# Antibody variants against a Bacillus competence protein

Target, a competence protein from Bacillus: MLVNAKEAVLEELFDQYIDQLHMSCTCSRCREDVLALALNAVKPQYVTDQSKLAYIKAELVDKQKNTSMLVTLAEAARKVNENPLCASNRRGRE

Starting antibody Fv, with heavy chain (HC) and light chain (LC) each numbered sequentially: VH: QVQLQESGPGLVKPSETLSLTCTVSGFLILAYSHHWVRQAPGKGLEWLGVISSFGTTTYNTPFTSRLTISVDTSKNQFSLKLSSVTAADTAVYYCARRRQSPLDHWGQGTLVTVSS VL: EIVLTQSPDFQSVTPKEKVTITCRASQSVLYILHWYQQKPDQSPKLLIKHASTLQSGIPSRFSGSGSGTDFTLTINSLEAEDAATYYCQQAYRLPLTFGQGTKLEIK

Computed backbone of the complex, before any changes:
Amino acid sequence: MLVNAKEAVLEELFDQYIDQLHMSCTCSRCREDVLALALNAVKPQYVTDQSKLAYIKAELVDKQKNTSMLVTLAEAARKVNENPLCASNRRGRE
Amino acid sequence: QVQLQESGPGLVKPSETLSLTCTVSGFLILAYSHHWVRQAPGKGLEWLGVISSFGTTTYNTPFTSRLTISVDTSKNQFSLKLSSVTAADTAVYYCARRRQSPLDHWGQGTLVTVSS
Amino acid sequence: EIVLTQSPDFQSVTPKEKVTITCRASQSVLYILHWYQQKPDQSPKLLIKHASTLQSGIPSRFSGSGSGTDFTLTINSLEAEDAATYYCQQAYRLPLTFGQGTKLEIK
């Protein structure tokens, strides 16, 4: 099974640190928009087996790498806050 | 196809340790966080704890002293150990995967009865 | 800990009727509220994520709304197979918590 290790990491960091992202809207669309921007801003790291994924995750536990990804998430959240696609401009969502 | 399956003894004596294993297939176990939830007969759902995709564990407050969650990546398994059980720990135990925030896949559940 | 209170606890319903179940959180959970269906002797099944997003494969008669502290699950035109217990669950903060459940039965 093909997995981007960065996707799992960014999703967990997003959920753990959501209050520090200062999002104006946290609906499903805004979550997806933030994660898409963040994923596109980091180098993907694709693996197909558990031992490689475990190795990559051990490297990503490093405080410096987590801080960099948190900064990337925060920058993505700021961009979505400035121009949200879900808010009052999404007719028919409800 | 994503599957989770709980296994372990269905009967545990009071004061002993309840030990369960969840075997996963159809996904890489370290790609997600993995949760244990239980349901006493006729009651609601109670979250027990999680092991994150980084290997970090968080336990619900009543269980911090008794609960251990661990992962074995070589077997595609994660485990629950609950020590010093009483009749109050009788429940159906579920393992579940968290993806995109909700628990999107659950095991079928296994009943554990704590009885002399 | 964030407490979720569902209403009603139990409802007996005639087929084809509209059913509304509410979930109130003790503090804001933003949009991070999910709904599950549990049929007798089965595991819970995800219905709705992030308050209003229908999970793939779930019939369109199910819908959700709300944000913050007040959330609603709606079943338009109830069917017999919808007899089940429904749980809301917040994922904003650990510990994850569930509502006490709403049991629906068919008259």

All structures and binding changes described here are computed predictions, not measurements.

## Round 1: HC S33->E

HC S33->E is predicted to be very harmful to binding relative to the starting design, the initial reference. The serine, in CDR-H1, only grazes target E12, and with glutamate the complex cannot be modelled reliably. A longer, negatively charged side chain probably crowds and repels the target's own glutamate. The serine stays.

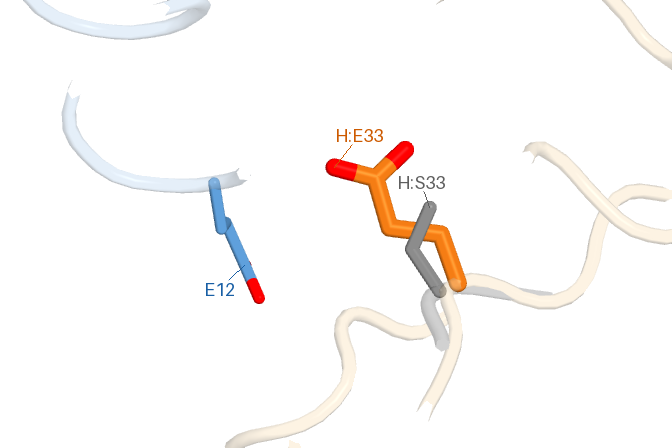
HC S33->E beside target E12, with the old side chain in gray, the new one in orange and the target in blue. Throughout, dashed lines are the polar contacts of just the one model drawn; the text follows the consensus of the predictions, so the two can differ.

## Round 2: HC F54->N

The computed binding outcome for HC F54->N, compared with the reference, is a loss. This CDR-H2 phenylalanine lies against target V9, E12 and V61, all in helices. The variant has no dependable bound structure, but a small polar amide would be expected to cover the valines less well than an aromatic ring. The reference is unchanged.

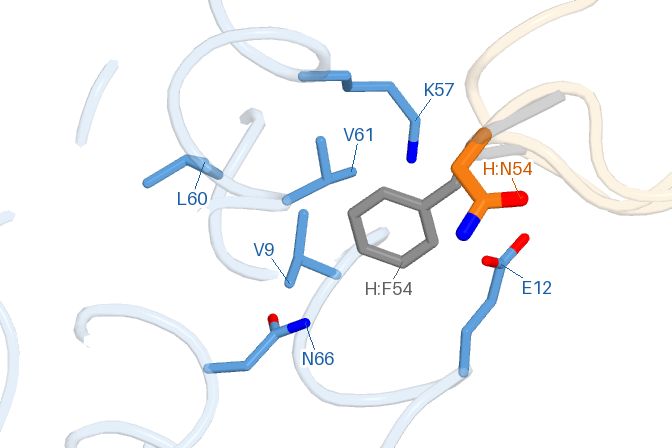
HC F54->N among target residues including V9, E12 and V61.

## Round 3: HC F54->K

Bearing HC F54->K, the antibody is predicted to bind much less strongly. Lysine could in principle pair with target E12, yet no convincing binding geometry emerges. The likely cost is exchanging the ring for a charge beside target V9 and V61, where nonpolar surface offers nothing in place of water. Phenylalanine is retained.

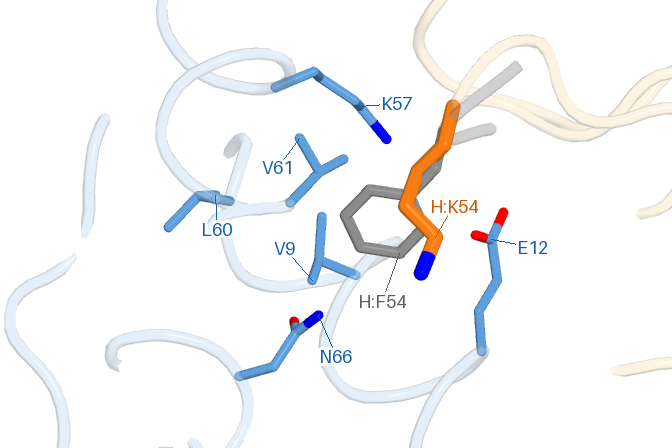
HC F54->K with target V9, E12, K57, V61 and their neighbours.

## Round 4: HC L30->G

Variant HC L30->G shows a large gain in predicted affinity. In CDR-H1, the leucine rests against target L53 and A54 while its backbone hydrogen-bonds to target Q50 and K57. Glycine gives up the packing and keeps the backbone bonds. Elsewhere, LC Y31 gains contact with target C25, and LC H50 with target C27.

Removing the side chain may relieve crowding, or permit a backbone conformation that seats the whole antibody better. This variant becomes the reference.

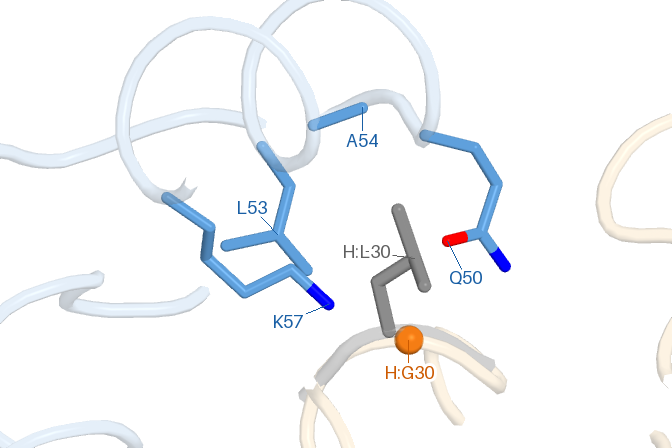
HC L30->G with target Q50, L53, A54 and K57.

## Round 5: HC G30->Q

In the HC G30->Q variant, the modelled hold on the target is much weaker. Where glycine bonds through its backbone to target Q50 and K57, the glutamine variant cannot be placed with confidence. Both nonpolar leucine and polar glutamine fare far worse than glycine, which points to bulk or backbone freedom more than polarity. Glycine is kept.

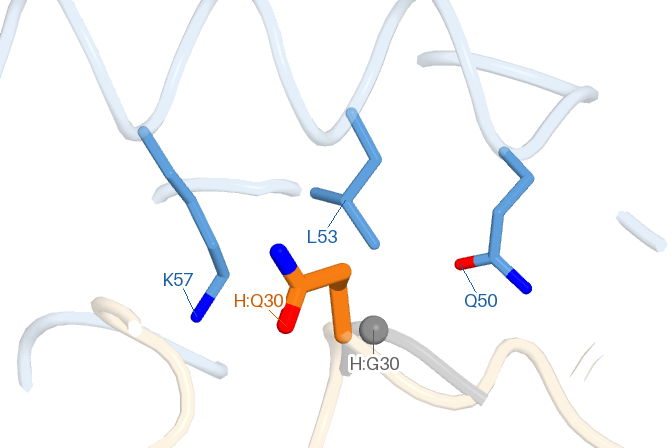
HC G30->Q with target Q50, L53 and K57.

## Round 6: HC F27->I

For binding to the target, HC F27->I is predicted to be harmful. Either side chain at this CDR-H1 position only brushes target M1, so direct contact does not explain the result. Farther away, HC F54 loses target K57, LC H50 trades target C27 for R31, and LC Y31 loses its backbone hydrogen bond to target T26, while HC A31 gains target V3. The phenylalanine may support the loop shape that orients the antibody, and it stays.

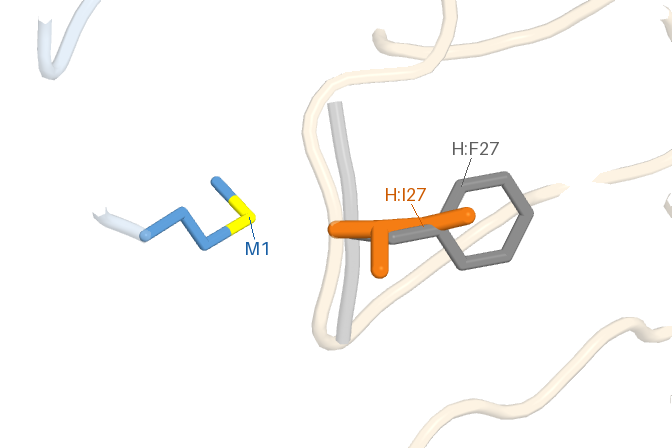
HC F27->I near target M1.

## Round 7: HC F54->L and HC R99->Q

The computed binding outcome for HC F54->L with HC R99->Q is a large loss. In the reference, the ring contacts target V9, E12, K57 and V61, while the CDR-H3 arginine scarcely reaches target E11. The variant's contacts are too uncertain to describe. Loss of the ring would fit rounds 2 and 3, but removing a positive charge near an acidic helix could also matter. Neither substitution is carried forward.

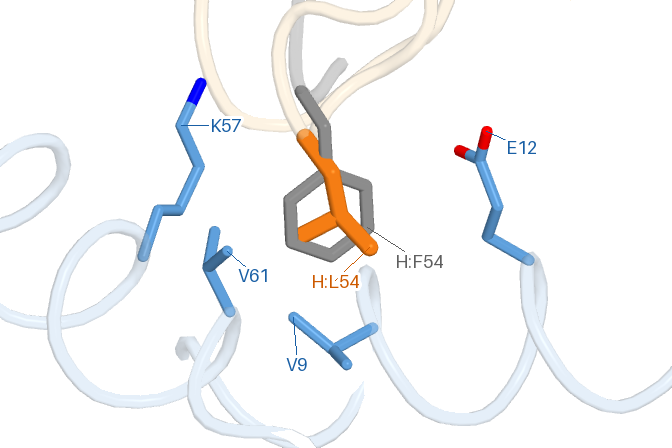
HC F54->L with target V9, E12, K57 and V61.

## Round 8: HC S52->N and LC Y31->Q

Bearing HC S52->N and LC Y31->Q, the antibody is predicted to bind more strongly. In CDR-H2, asparagine packs against target E12, which serine hardly reaches. In CDR-L1, glutamine keeps tyrosine's contact with target C25 and T26 and the backbone bond to the latter. It loses target C27 but adds hydrogen bonds to the backbone and side chain of target T26. HC R98 also recovers a salt bridge to target D15 seen in the starting design.

Longer reach in one chain or a better polar fit in the other could account for the gain. Both substitutions enter the reference.

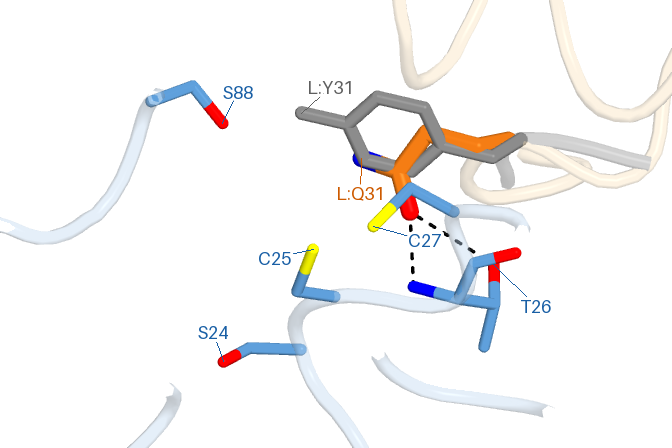
LC Y31->Q with target residues including C25, T26 and C27.

## Round 9: HC S53->I

Variant HC S53->I gains predicted affinity. The CDR-H2 serine hydrogen-bonds to target E12 through side chain and backbone, and to target K57 through its backbone. Isoleucine keeps only the last of these bonds but packs against target A8, V9, E12 and K57. Covering this helical surface, probably including the nonpolar stems of the charged residues, appears to outweigh the lost polar bonds. The substitution joins the reference.

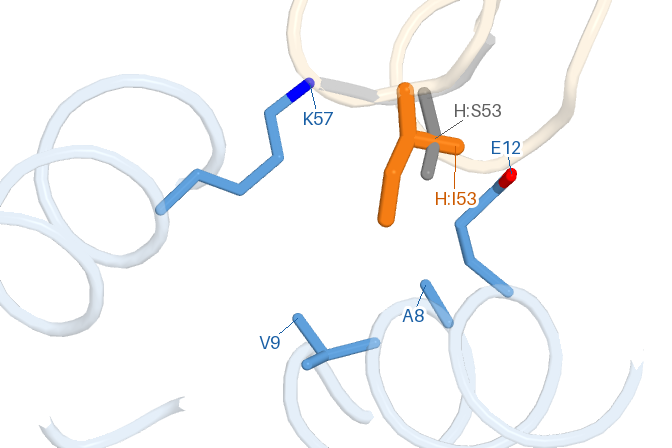
HC S53->I with target A8, V9, E12 and K57.

## Round 10: LC Q31->L

In the LC Q31->L variant, the modelled hold on the target is about the same. Leucine loses the side-chain hydrogen bond to the backbone of target T26 and trades target C25 for C27, but its own backbone still bonds to target T26. LC I32 loses target I18, and LC T53 its hydrogen bond to target S28. The glutamine amide thus seems dispensable, though the reference keeps it.

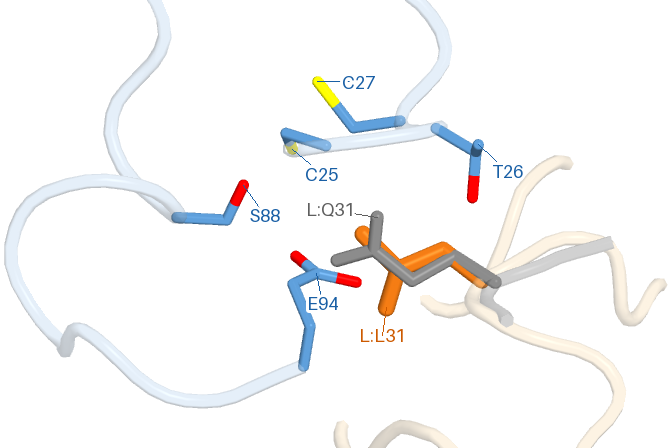
LC Q31->L with target C25, T26, C27, S88 and E94.

## Round 11: LC Q31->R

LC Q31->R is predicted to be largely inconsequential for binding. Arginine makes the same contacts as leucine, with the same losses elsewhere. Polar, nonpolar and charged residues perform alike here, suggesting that what counts is their shared packing and backbone bond at target T26. Glutamine remains.

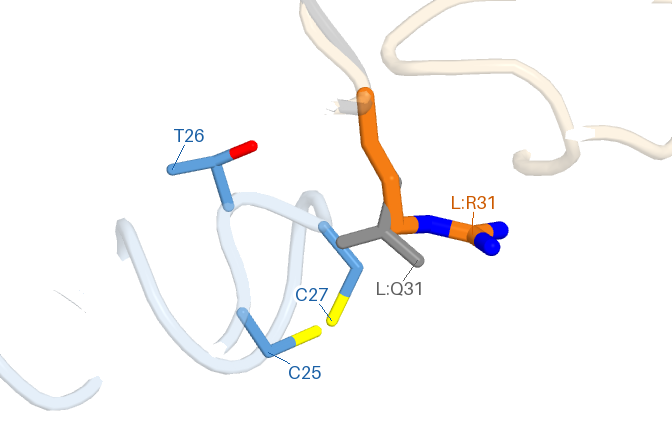
LC Q31->R with target C25, T26 and C27.

## Round 12: HC T56->I

Against the reference, the computed binding outcome for HC T56->I is a wash. Neither residue at this CDR-H2 position makes a persistent contact with the target, so the added nonpolar surface presumably has nothing to cover. The substitution is not kept.

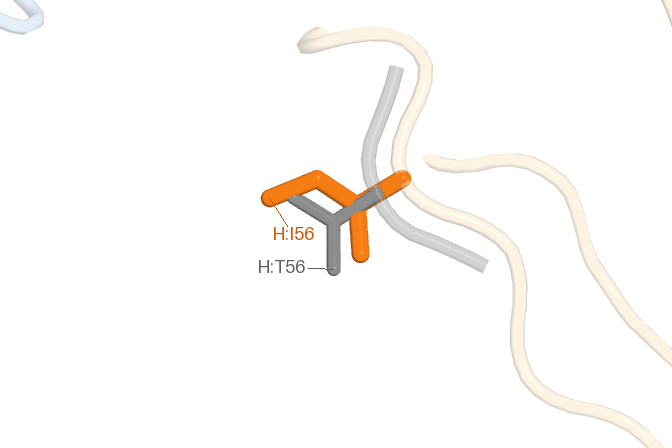
HC T56->I, with no target residue close enough to draw.

## Round 13: HC I53->H

Bearing HC I53->H, the antibody is expected to bind less strongly. Histidine retains contact with target A8 and E12 and the backbone bond to target K57, but no longer packs against target V9 or K57. HC N52 gains a hydrogen bond to target E12, while packing is lost between HC R98 and target D15, and between LC I32 and target I18 and T26. Like serine, the polar ring seems to fit this patch less well than isoleucine, which stays.

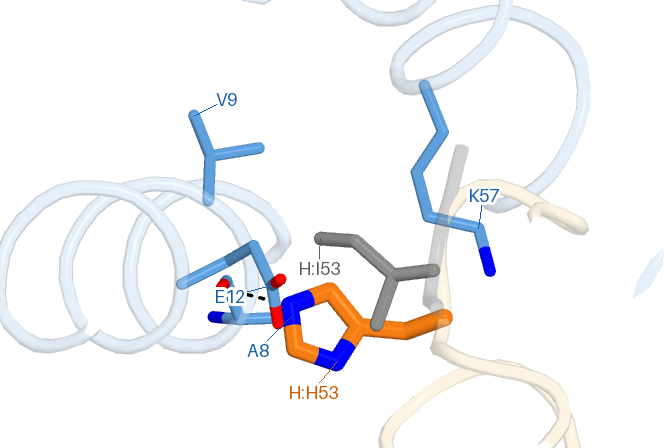
HC I53->H with target A8, V9, E12 and K57.

## Round 14: LC Q55->H and LC Y92->L

The variant with LC Q55->H and LC Y92->L shows no appreciable change in predicted affinity. LC position 55, in CDR-L2, has no consistent target contact before or after. In CDR-L3, leucine keeps tyrosine's contact with target D19 but loses target I18, and the bond from LC T53 to target S28 disappears. These contacts seem to contribute little, unless the substitutions offset each other. Neither is retained.

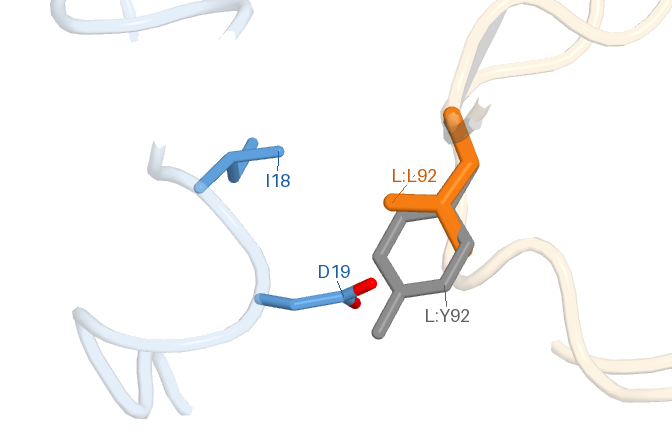
LC Y92->L with target I18 and D19.

## Round 15: LC L30->V

In the LC L30->V variant, the predicted hold on the target is essentially unchanged. The CDR-L1 leucine lies against target T26, and valine touches target C25 as well. Either aliphatic side chain appears adequate for this target loop, and the reference stands.

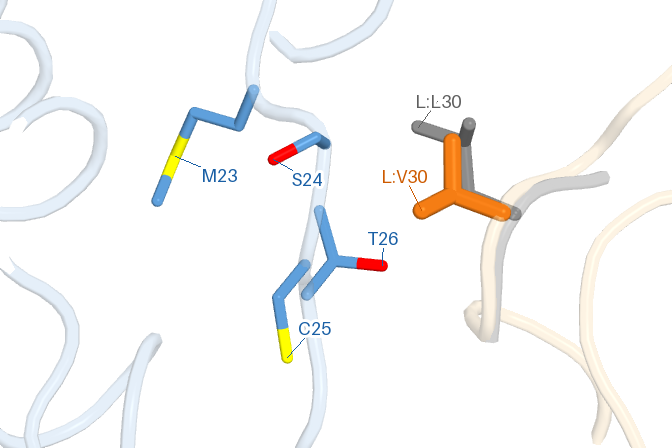
LC L30->V with target M23, S24, C25 and T26.

## Round 16: HC A31->I and LC L30->Y

Together, HC A31->I and LC L30->Y are predicted to be of little consequence for binding. In CDR-H1, isoleucine packs against target V3, A8 and L53, which alanine only skims, while the LC tyrosine keeps leucine's contact with target T26. HC F27 gains packing with target M1, but HC L28 loses target L53, so contact may simply be redistributed. Neither substitution is carried forward.

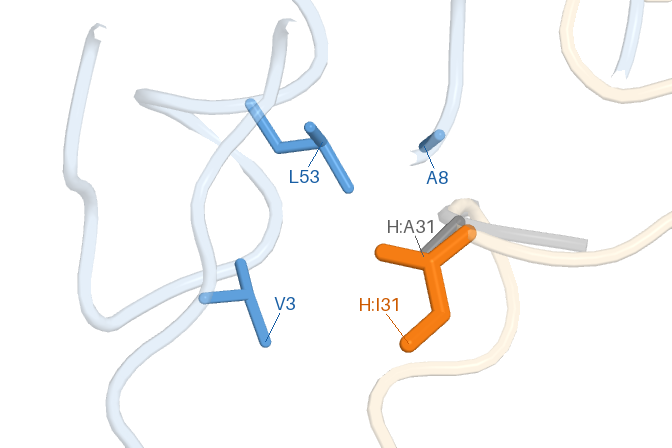
HC A31->I with target V3, A8 and L53.

## HC L30->G, HC S52->N, HC S53->I and LC Y31->Q combined

The best design overall is the reference set in round 9, which carries these substitutions. Its interface is modelled with confidence, and its predicted binding is far better than that of the starting design.

Final sequence: VH: QVQLQESGPGLVKPSETLSLTCTVSGFLIGAYSHHWVRQAPGKGLEWLGVINIFGTTTYNTPFTSRLTISVDTSKNQFSLKLSSVTAADTAVYYCARRRQSPLDHWGQGTLVTVSS VL: EIVLTQSPDFQSVTPKEKVTITCRASQSVLQILHWYQQKPDQSPKLLIKHASTLQSGIPSRFSGSGSGTDFTLTINSLEAEDAATYYCQQAYRLPLTFGQGTKLEIK

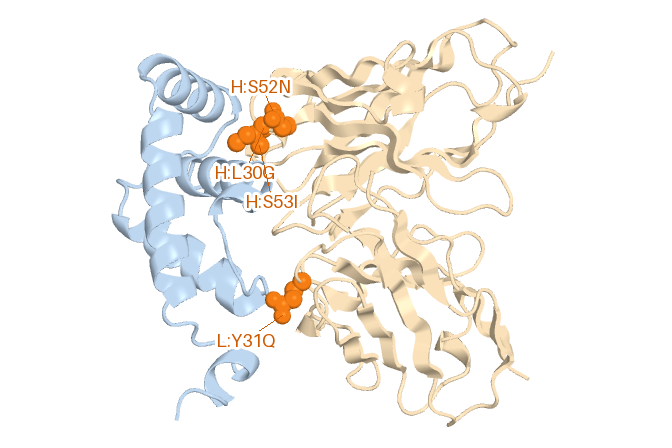
The final complex, with the target in pale blue, the antibody in pale orange and the side chains that differ from the start as orange spheres.

## What the target wants from a binder

The predictions favor nonpolar cover from CDR-H2 over the helical patch at target A8, V9, E12, K57 and V61. Isoleucine outperforms serine and histidine at HC 53, and every variant lacking HC F54 fares worse. In CDR-H1, they favor glycine at HC 30, with its backbone bonded to target Q50 and K57, and phenylalanine over isoleucine at HC 27. The best design also pairs HC R98 and LC R93 with target D15 and D19, although no round tests these salt bridges directly.

The LC positions tested are more tolerant. Glutamine, leucine and arginine serve about equally at LC 31, all with a backbone bond to target T26, and LC 30 and LC 92 accept the alternatives tried. HC N52 and LC Q31 are favored as a pair, with their separate shares unresolved.

The predictions argue against an acidic residue at HC 33 beside target E12, polar or charged replacements at HC 53 and HC 54, and bulky side chains at HC 30.